Student: The target is a GNAT family acetyltransferase from the Terrabacteria group: MVVYIEDKKQKESISSIILADLPDWFGLPDSTAEYIKCSQELPFWAEIENNTAKGFINLKETSSDTAEIYVMGVLKTMHNNGIGKKLFEAFYSYAKEHNYSFIQVKTVQEGHYEEYDRTIQFYKKLGFKELECFPALWDEWNPCQIFIMAIK

The starting design is a 73-residue minibinder: MAGEALTPEEREELLRLLREHRRELSRNVVQMVLQKIDSPNFMSFVDRIIDLARRKQNEPLVRFLERIKRERR

Predicted starting complex, target first:
């Protein structure tokens, strides 16, 4: 079941375990450590099954109107089991309750990496739409595509 | 030790291979190679890069890297 996690040490443990299982997305140690560190201070949900976290999602406020999926991960063996959707539903309900108007997420533009193209398919199935691509926000090898969703 | 860095021609060919095959190689592999591409000690990373390319089943990159290894004795 999806659980709201308040304890910072528990957030650190969960994010460390999940992100270490996903080297194709989180294979750069400095970036991964930054995600783990920052996620402790932000709203955090985890899918807990048999006392084990199978995935998590983390909310970052980017403006008074907009919540961002800051980092999200599901254990690789648990992909395609609906966990990502359940995590997003908890994220969405929180964002609506706290009067955000939009949810955004940043990822690498379609057509550059197969694993990120699969991530884009997941966001599109949730109802996200393309907002704009910023080719220079990160670097030329990783054009930043922003996806957006209006909260109803 | 002579030849530890890539020559300009080898560098351009490696970049071309990365651009052509990025979808299959994944972002992690592409970024790791890019971090090393201008290293004066690039050849010290070559075996690790070959292993990663093999795991992604990218034979063009494997063949290129093995060739530049052979050319250095």
């Amino acid at each position: 079941m999806v659980v709201y996690i308040e304890d910072k040490k528990q957030k650190e443990s969960i994010s460390s375990i999940i992100l270490a299982d996903l080297p194709d997305w989180f294979g750069l140690p400095d970036s991964t450590a930054e995600y783990i560190k920052c996620s402790q201070e932000l709203p955090f949900w985890a899918e807990i099954e048999n006392n084990t976290a199978k995935g998590f999602i983390n909310l970052k406020e980017t403006s008074s109107d907009t919540a961002e999926i800051y980092v999200m991960g599901v254990l690789k063996t648990m992909h395609n089991n609906g966990i990502g959707k359940k995590l997003f539903e908890a994220f969405y309900s929180y964002a609506k309750e706290h009067n955000y108007s939009f949810i955004q997420v940043k990822t690498v533009q379609e057509g550059h990496y197969e694993e990120y193209d699969r991530t884009i398919q997941f966001y599109k199935k949730l109802g996200f739409k393309e907002l704009e691509c910023f080719p220079a926000l990160w670097d030329e090898w990783n054009p930043c595509q922003i996806f957006i969703m209006a909260i109803k | 030790m002579a030849g530890e860095a890539l020559t300009p021609e080898e560098r351009e060919e490696l970049l071309r291979l990365l651009r052509e095959h990025r979808r299959e190689l994944s972002r992690n592999v592409v970024q790791m190679v890019l971090q090393k591409i201008d290293s004066p000690n690039f050849m010290s990373f070559v075996d690790r890069i070959i292993d990663l390319a093999r795991r992604k089943q990218n034979e063009p990159l494997v063949r290129f890297l093995e060739r530049i290894k052979r050319e250095r004795r």

Where do they meet?

Tutor: Mostly at target loops. The binder's Leu15, Leu18, Arg19, Arg22, Val30 and Leu34 surround target Trp141. Binder Arg23 and Arg27 lie along the target stretch from Gly111 to Asp117, while binder Asn28, Gln31 and Lys56 reach the loop carrying target Asp24, Gly27 and Leu28. All structures and binding effects here are computed, not measured.

Student: Does L34K make this a better binder?

Tutor: No, a far worse one, by prediction. Binder Leu34, on helix 2, rests against target Trp141, and the mutant cannot be placed reliably. A charge is probably costly against that large hydrophobic ring. The start remains the working design.

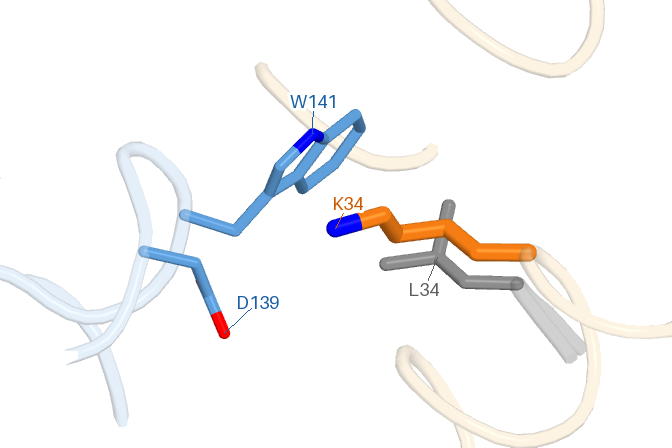
L34K near target Asp139 and Trp141, with the old side chain gray, the new one orange and target residues blue. Only one of the repeated predictions is pictured each time, with dashes for its possible hydrogen bonds; a bond that most other predictions lack is treated as absent in the text.

Student: What is your verdict on V30Y: a help, a hindrance or neither?

Tutor: A large predicted hindrance, so valine stays. Binder Val30, on helix 2, touches target Tyr113 and Trp141. With tyrosine, no dependable complex emerges, suggesting too little room for another ring.

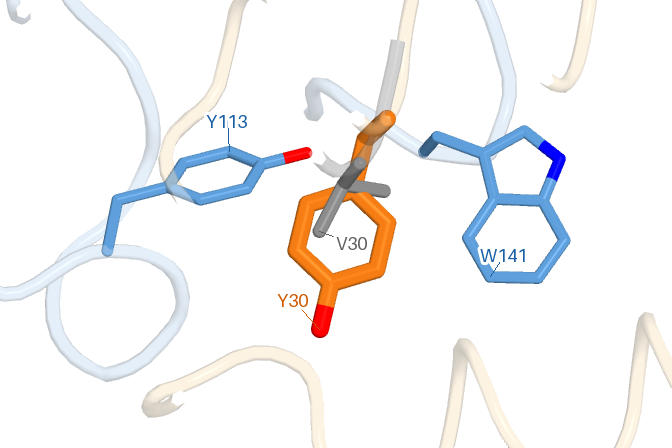
V30Y beside target Tyr113 and Trp141.

Student: Tell me what L18I/R23E does to affinity.

Tutor: It lowers predicted affinity and is dropped. On helix 1, binder Leu18 touches target Trp141, and binder Arg23 forms a salt bridge with target Asp117. The mutant's placement is uncertain. Glutamate may repel that aspartate, though isoleucine's different branching could also matter.

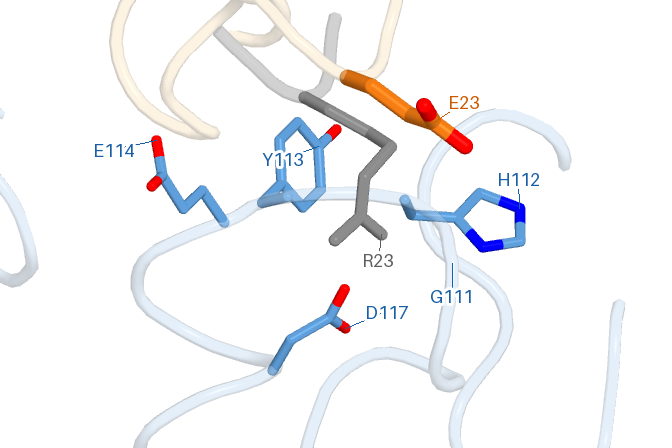
R23E with target Gly111, His112, Tyr113, Glu114 and Asp117.

Student: Does R23Y gain or lose affinity compared with the working design?

Tutor: It gains predicted affinity and becomes the working design. Binder Tyr23 keeps the backbone hydrogen bond to target Glu114 and trades the salt bridge for a hydrogen bond to Asp117. It also lies along the target from Gly111 through Glu114, so the ring plausibly adds packing while its hydroxyl supplies a polar partner.

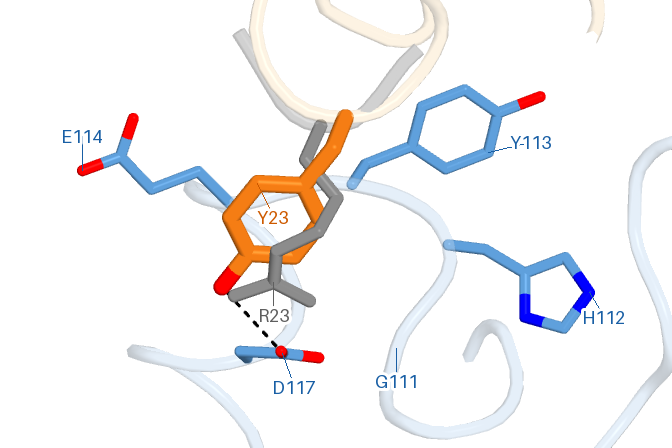
R23Y with target Gly111 through Glu114, and Asp117.

Student: Is L18E/R22F predicted to be the better binder?

Tutor: No, predicted far worse, with no trustworthy placement. Binder Leu18 and Arg22 both touch target Trp141, and the arginine also meets target His112 and Tyr113. A buried carboxylate or a rigid phenyl ring could disrupt this cluster, and neither is kept.

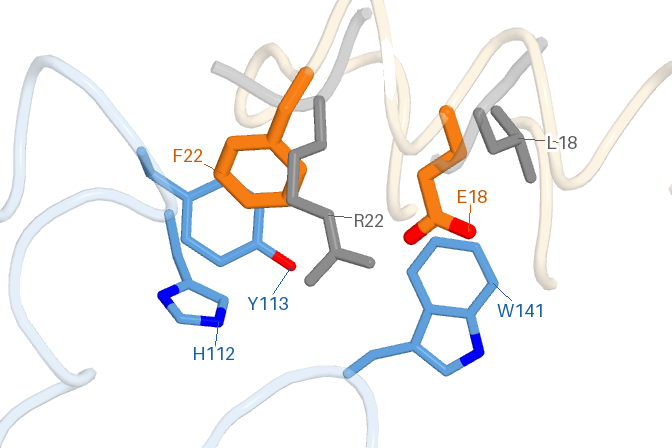
L18E/R22F laid onto the earlier design's pose, with target His112, Tyr113 and Trp141.

Student: Gain, loss or no change from Y23R/N28G?

Tutor: Essentially no predicted change, so the working design stands. Binder Arg23 recovers its salt bridge but lacks the ring's packing, and binder Leu15 leaves target Trp141. Binder Gly28 gives up asparagine's contact with target Gly27 for a backbone hydrogen bond to target Asp24. Binder Ser26 and Arg27 gain hydrogen bonds to target Asp24 and the Trp25 backbone, respectively. The gains may offset the losses.

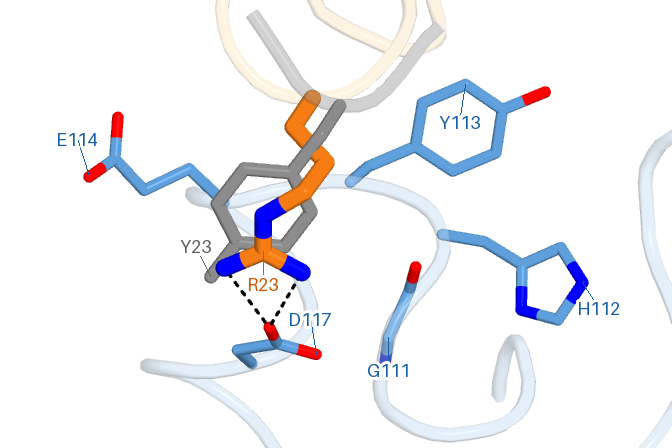
Y23R with target Gly111 through Glu114, and Asp117.

Student: Does L34M/K56S make a better binder?

Tutor: No, it is predicted to be far worse and is discarded. Binder Leu34 contacts target Trp141, and binder Lys56, on helix 3, pairs with target Asp24. The mutant has no reliable bound arrangement. Methionine is more flexible than leucine and serine cannot form a salt bridge, so either could contribute.

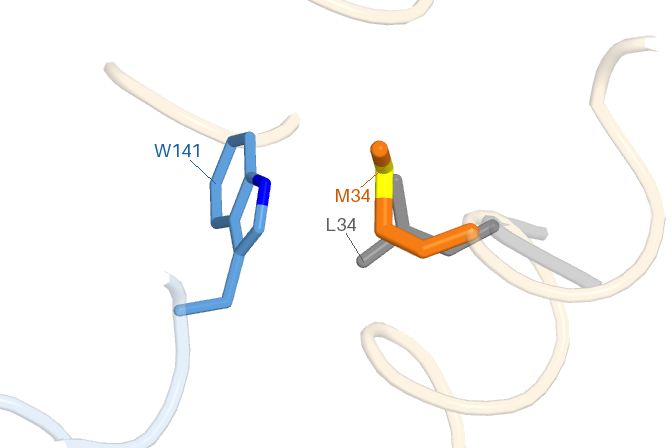
L34M beside target Trp141.

Student: Is Q35L a help, a hindrance or neither?

Tutor: A predicted hindrance, so glutamine stays. Binder Gln35, on helix 2, only grazes target Leu28, and leucine finds no lasting contact. Binder Ser26 gains contact with target Asp24, but binder Tyr23 loses its backbone hydrogen bond to target Glu114. The cost may therefore be indirect.

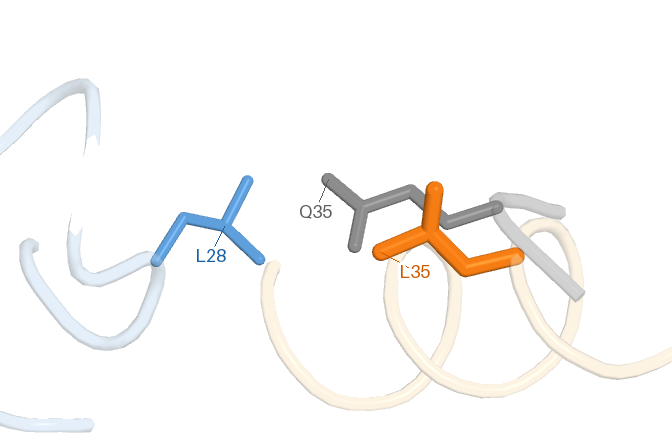
Q35L near target Leu28.

Student: What does R22Q do to affinity?

Tutor: It raises predicted affinity and is carried forward. Binder Gln22 retains arginine's contacts with target His112, Tyr113 and Trp141, adding hydrogen bonds to Tyr113 and the Trp141 backbone. A shorter, neutral, polar side chain seems to fit better among these rings.

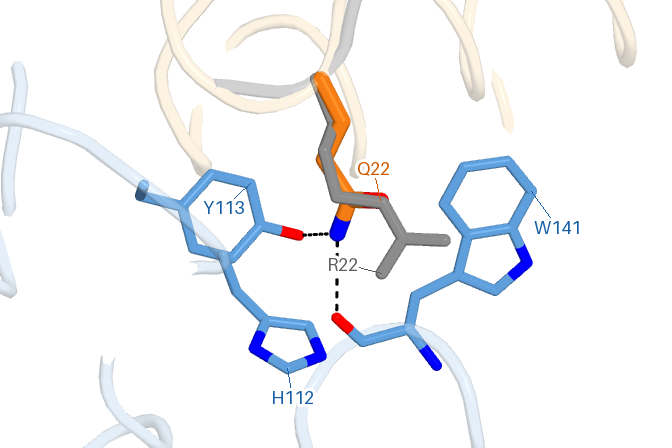
R22Q among target His112, Tyr113 and Trp141.

Student: Does R27H/Q31L gain or lose affinity?

Tutor: It loses affinity in the prediction and is set aside. On helix 2, binder Arg27 and Gln31 both hydrogen-bond to target Asn142. Histidine keeps the contacts with target Tyr113, Glu115 and Tyr116, and leucine still touches target Leu28, but neither engages Asn142. That is a likely cost, though the two mutations cannot be separated.

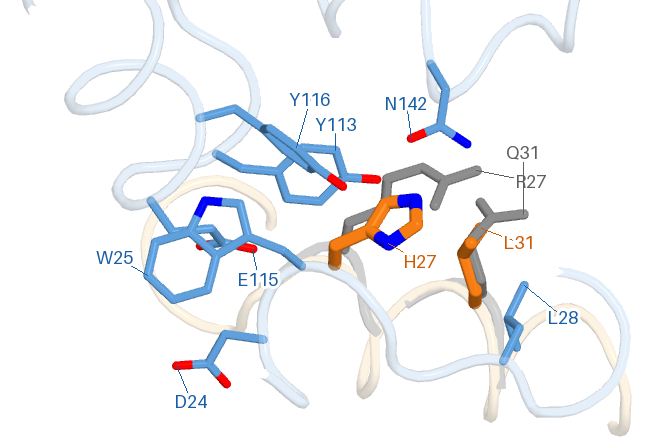
R27H/Q31L with target residues including Leu28, Tyr113, Tyr116 and Asn142.

Student: Is Q22K/S26G predicted to be the better binder?

Tutor: No, predicted worse, so the working design is unchanged. Binder Lys22 keeps glutamine's packing and its bond to the target Trp141 backbone, but loses the bond to target Tyr113. In the binder's loop, Gly26 loses serine's faint contact with target Asp24. Returning a long, charged side chain to position 22 may be unfavorable, although this pair does not isolate it.

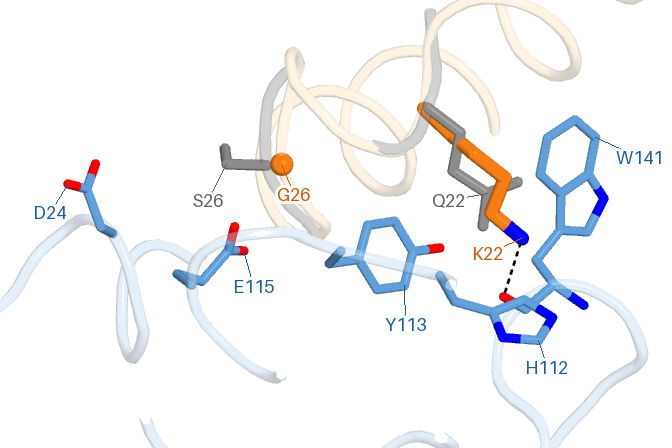
Q22K/S26G with target Asp24, His112, Tyr113, Glu115 and Trp141.

Student: Gain, loss or no change from S26G/N28V?

Tutor: A predicted gain, and both join the working design. Where binder Asn28 meets only target Gly27, valine lies against target Asp24, Trp25, Gly27 and Leu28. Binder Gly26 just brushes target Tyr113 and Glu115. Broader packing by valine is a plausible reason, but glycine's backbone freedom may contribute. Binder Gln22 loses its hydrogen bonds here, so its advantage may owe more to size and neutrality.

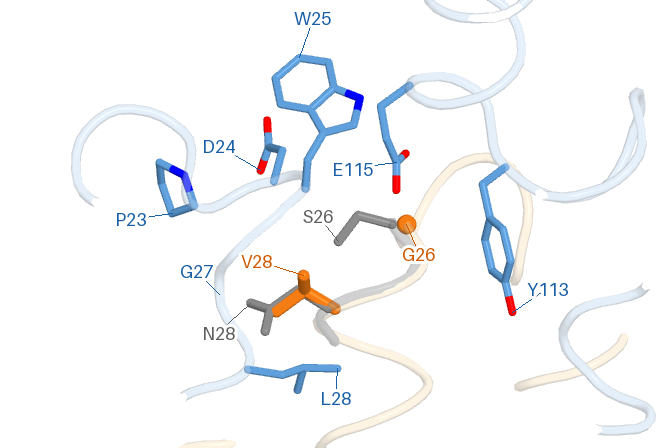
S26G/N28V with target residues including Asp24, Trp25, Gly27, Leu28 and Tyr113.

Student: Does Q57K make a better binder?

Tutor: No, it is predicted to be about the same and is not kept. Neither side chain at this binder loop position holds a contact with the target. Binder Val28 loses touch with target Asp24, apparently at little cost.

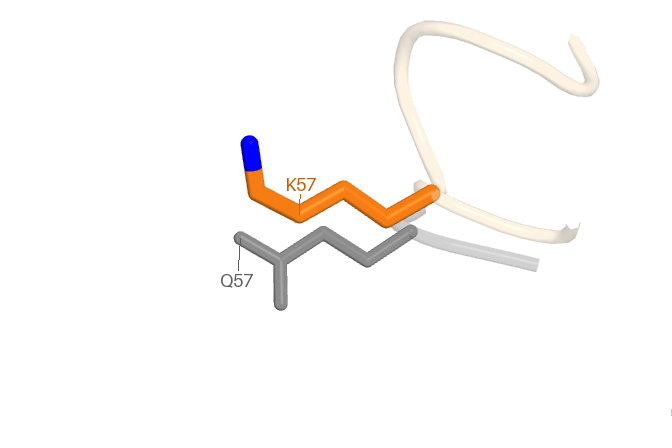
Q57K, with no target residue close enough to be drawn.

Student: What is your verdict on E24K/R73Q?

Tutor: A predicted help, and both are carried forward. Binder Glu24, on helix 1, has no persistent partner, whereas lysine lies against target Glu114 and forms a salt bridge. The binder's terminal residue 73 has no stable contact before or after. Charge complementarity from lysine is the likelier explanation, though it is not tested alone.

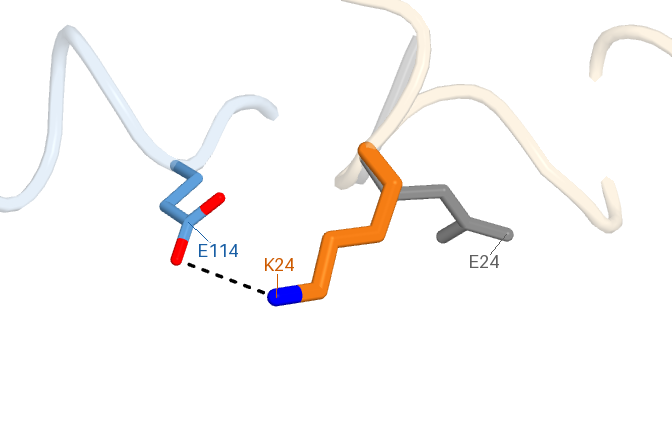
E24K beside target Glu114.

Student: Tell me what M32D/K56F does to affinity.

Tutor: It lowers predicted affinity, so neither stays. Binder Met32, on helix 2, rests on target Leu28, which the short, charged aspartate hardly reaches. Phenylalanine gives up binder Lys56's salt bridge to target Asp24 without a replacement contact. Either loss could matter.

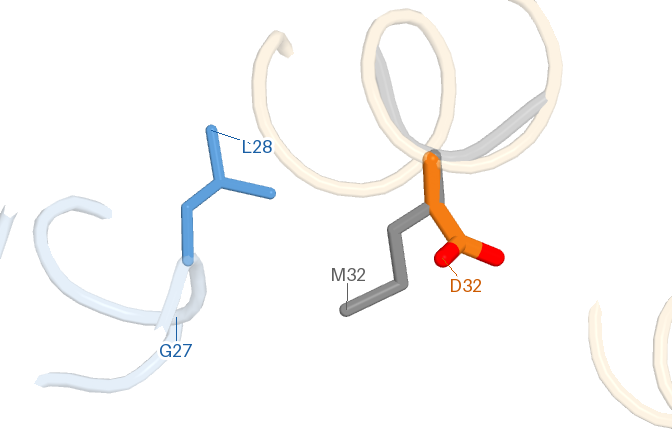
M32D near target Gly27 and Leu28.

Student: Does Q22W gain or lose affinity compared with the working design?

Tutor: It loses a great deal of predicted affinity and is rejected. Binder Gln22 touches target Tyr113 and Trp141, while tryptophan touches His112 and Trp141. That exchange hardly explains so large a drop, but a bulky ring may fit poorly here, consistent with the mutant carrying phenylalanine.

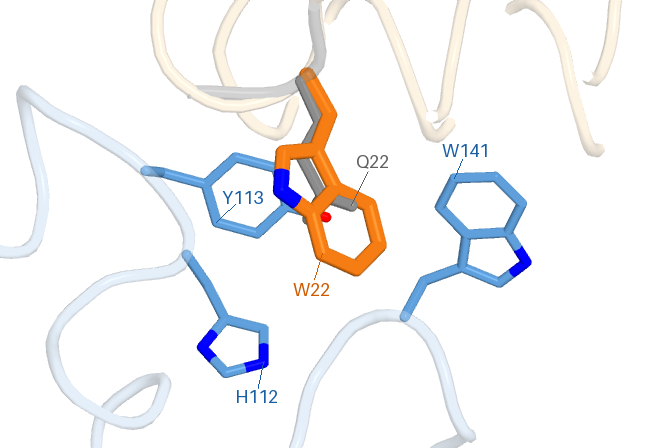
Q22W among target His112, Tyr113 and Trp141.

Student: Which design is best overall?

Tutor: The one carrying R22Q/R23Y/E24K/S26G/N28V/R73Q, which has a confidently modelled interface and is predicted to bind far better than the start: MAGEALTPEEREELLRLLREHQYKLGRVVVQMVLQKIDSPNFMSFVDRIIDLARRKQNEPLVRFLERIKRERQ

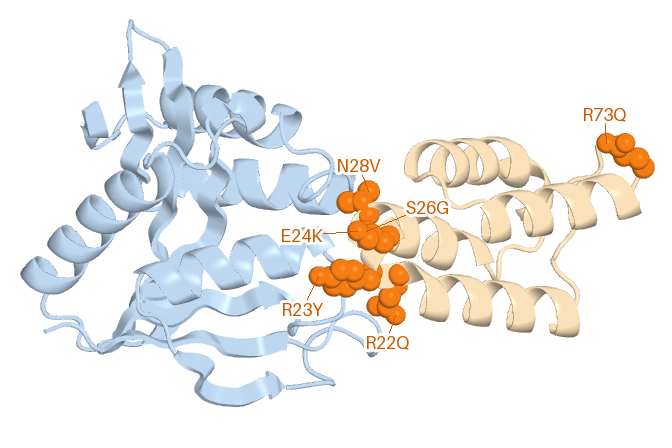
The whole final complex, with the target pale blue, the binder pale orange and side chains that differ from the start as orange spheres.

Student: What does this target want from a binder?

Tutor: The predictions favor a snug, mostly hydrophobic cradle for target Trp141, made by binder Leu15, Leu18, Val30 and Leu34, with compact, neutral Gln22 alongside. They favor tyrosine at binder position 23, lying along target Gly111 through Glu114 and hydrogen-bonding to Asp117. Binder Arg27 provides a long side chain that reaches target Asn142, while nonpolar binder Val28 and Met32, together with Gln31, cover target Leu28.

Around this core, the favored design pairs positive charges with acids: binder Arg19 with target Glu140, binder Lys24 with target Glu114, and binder Lys56 with target Asp24.

The clearest things to avoid are lysine at binder position 34 and large rings at 22 or 30, with a smaller predicted penalty for leucine at 35. Paired mutations also argue, less directly, against acids at binder positions 18, 23 and 32, and against giving up the polar links to target Asn142 and Asp24.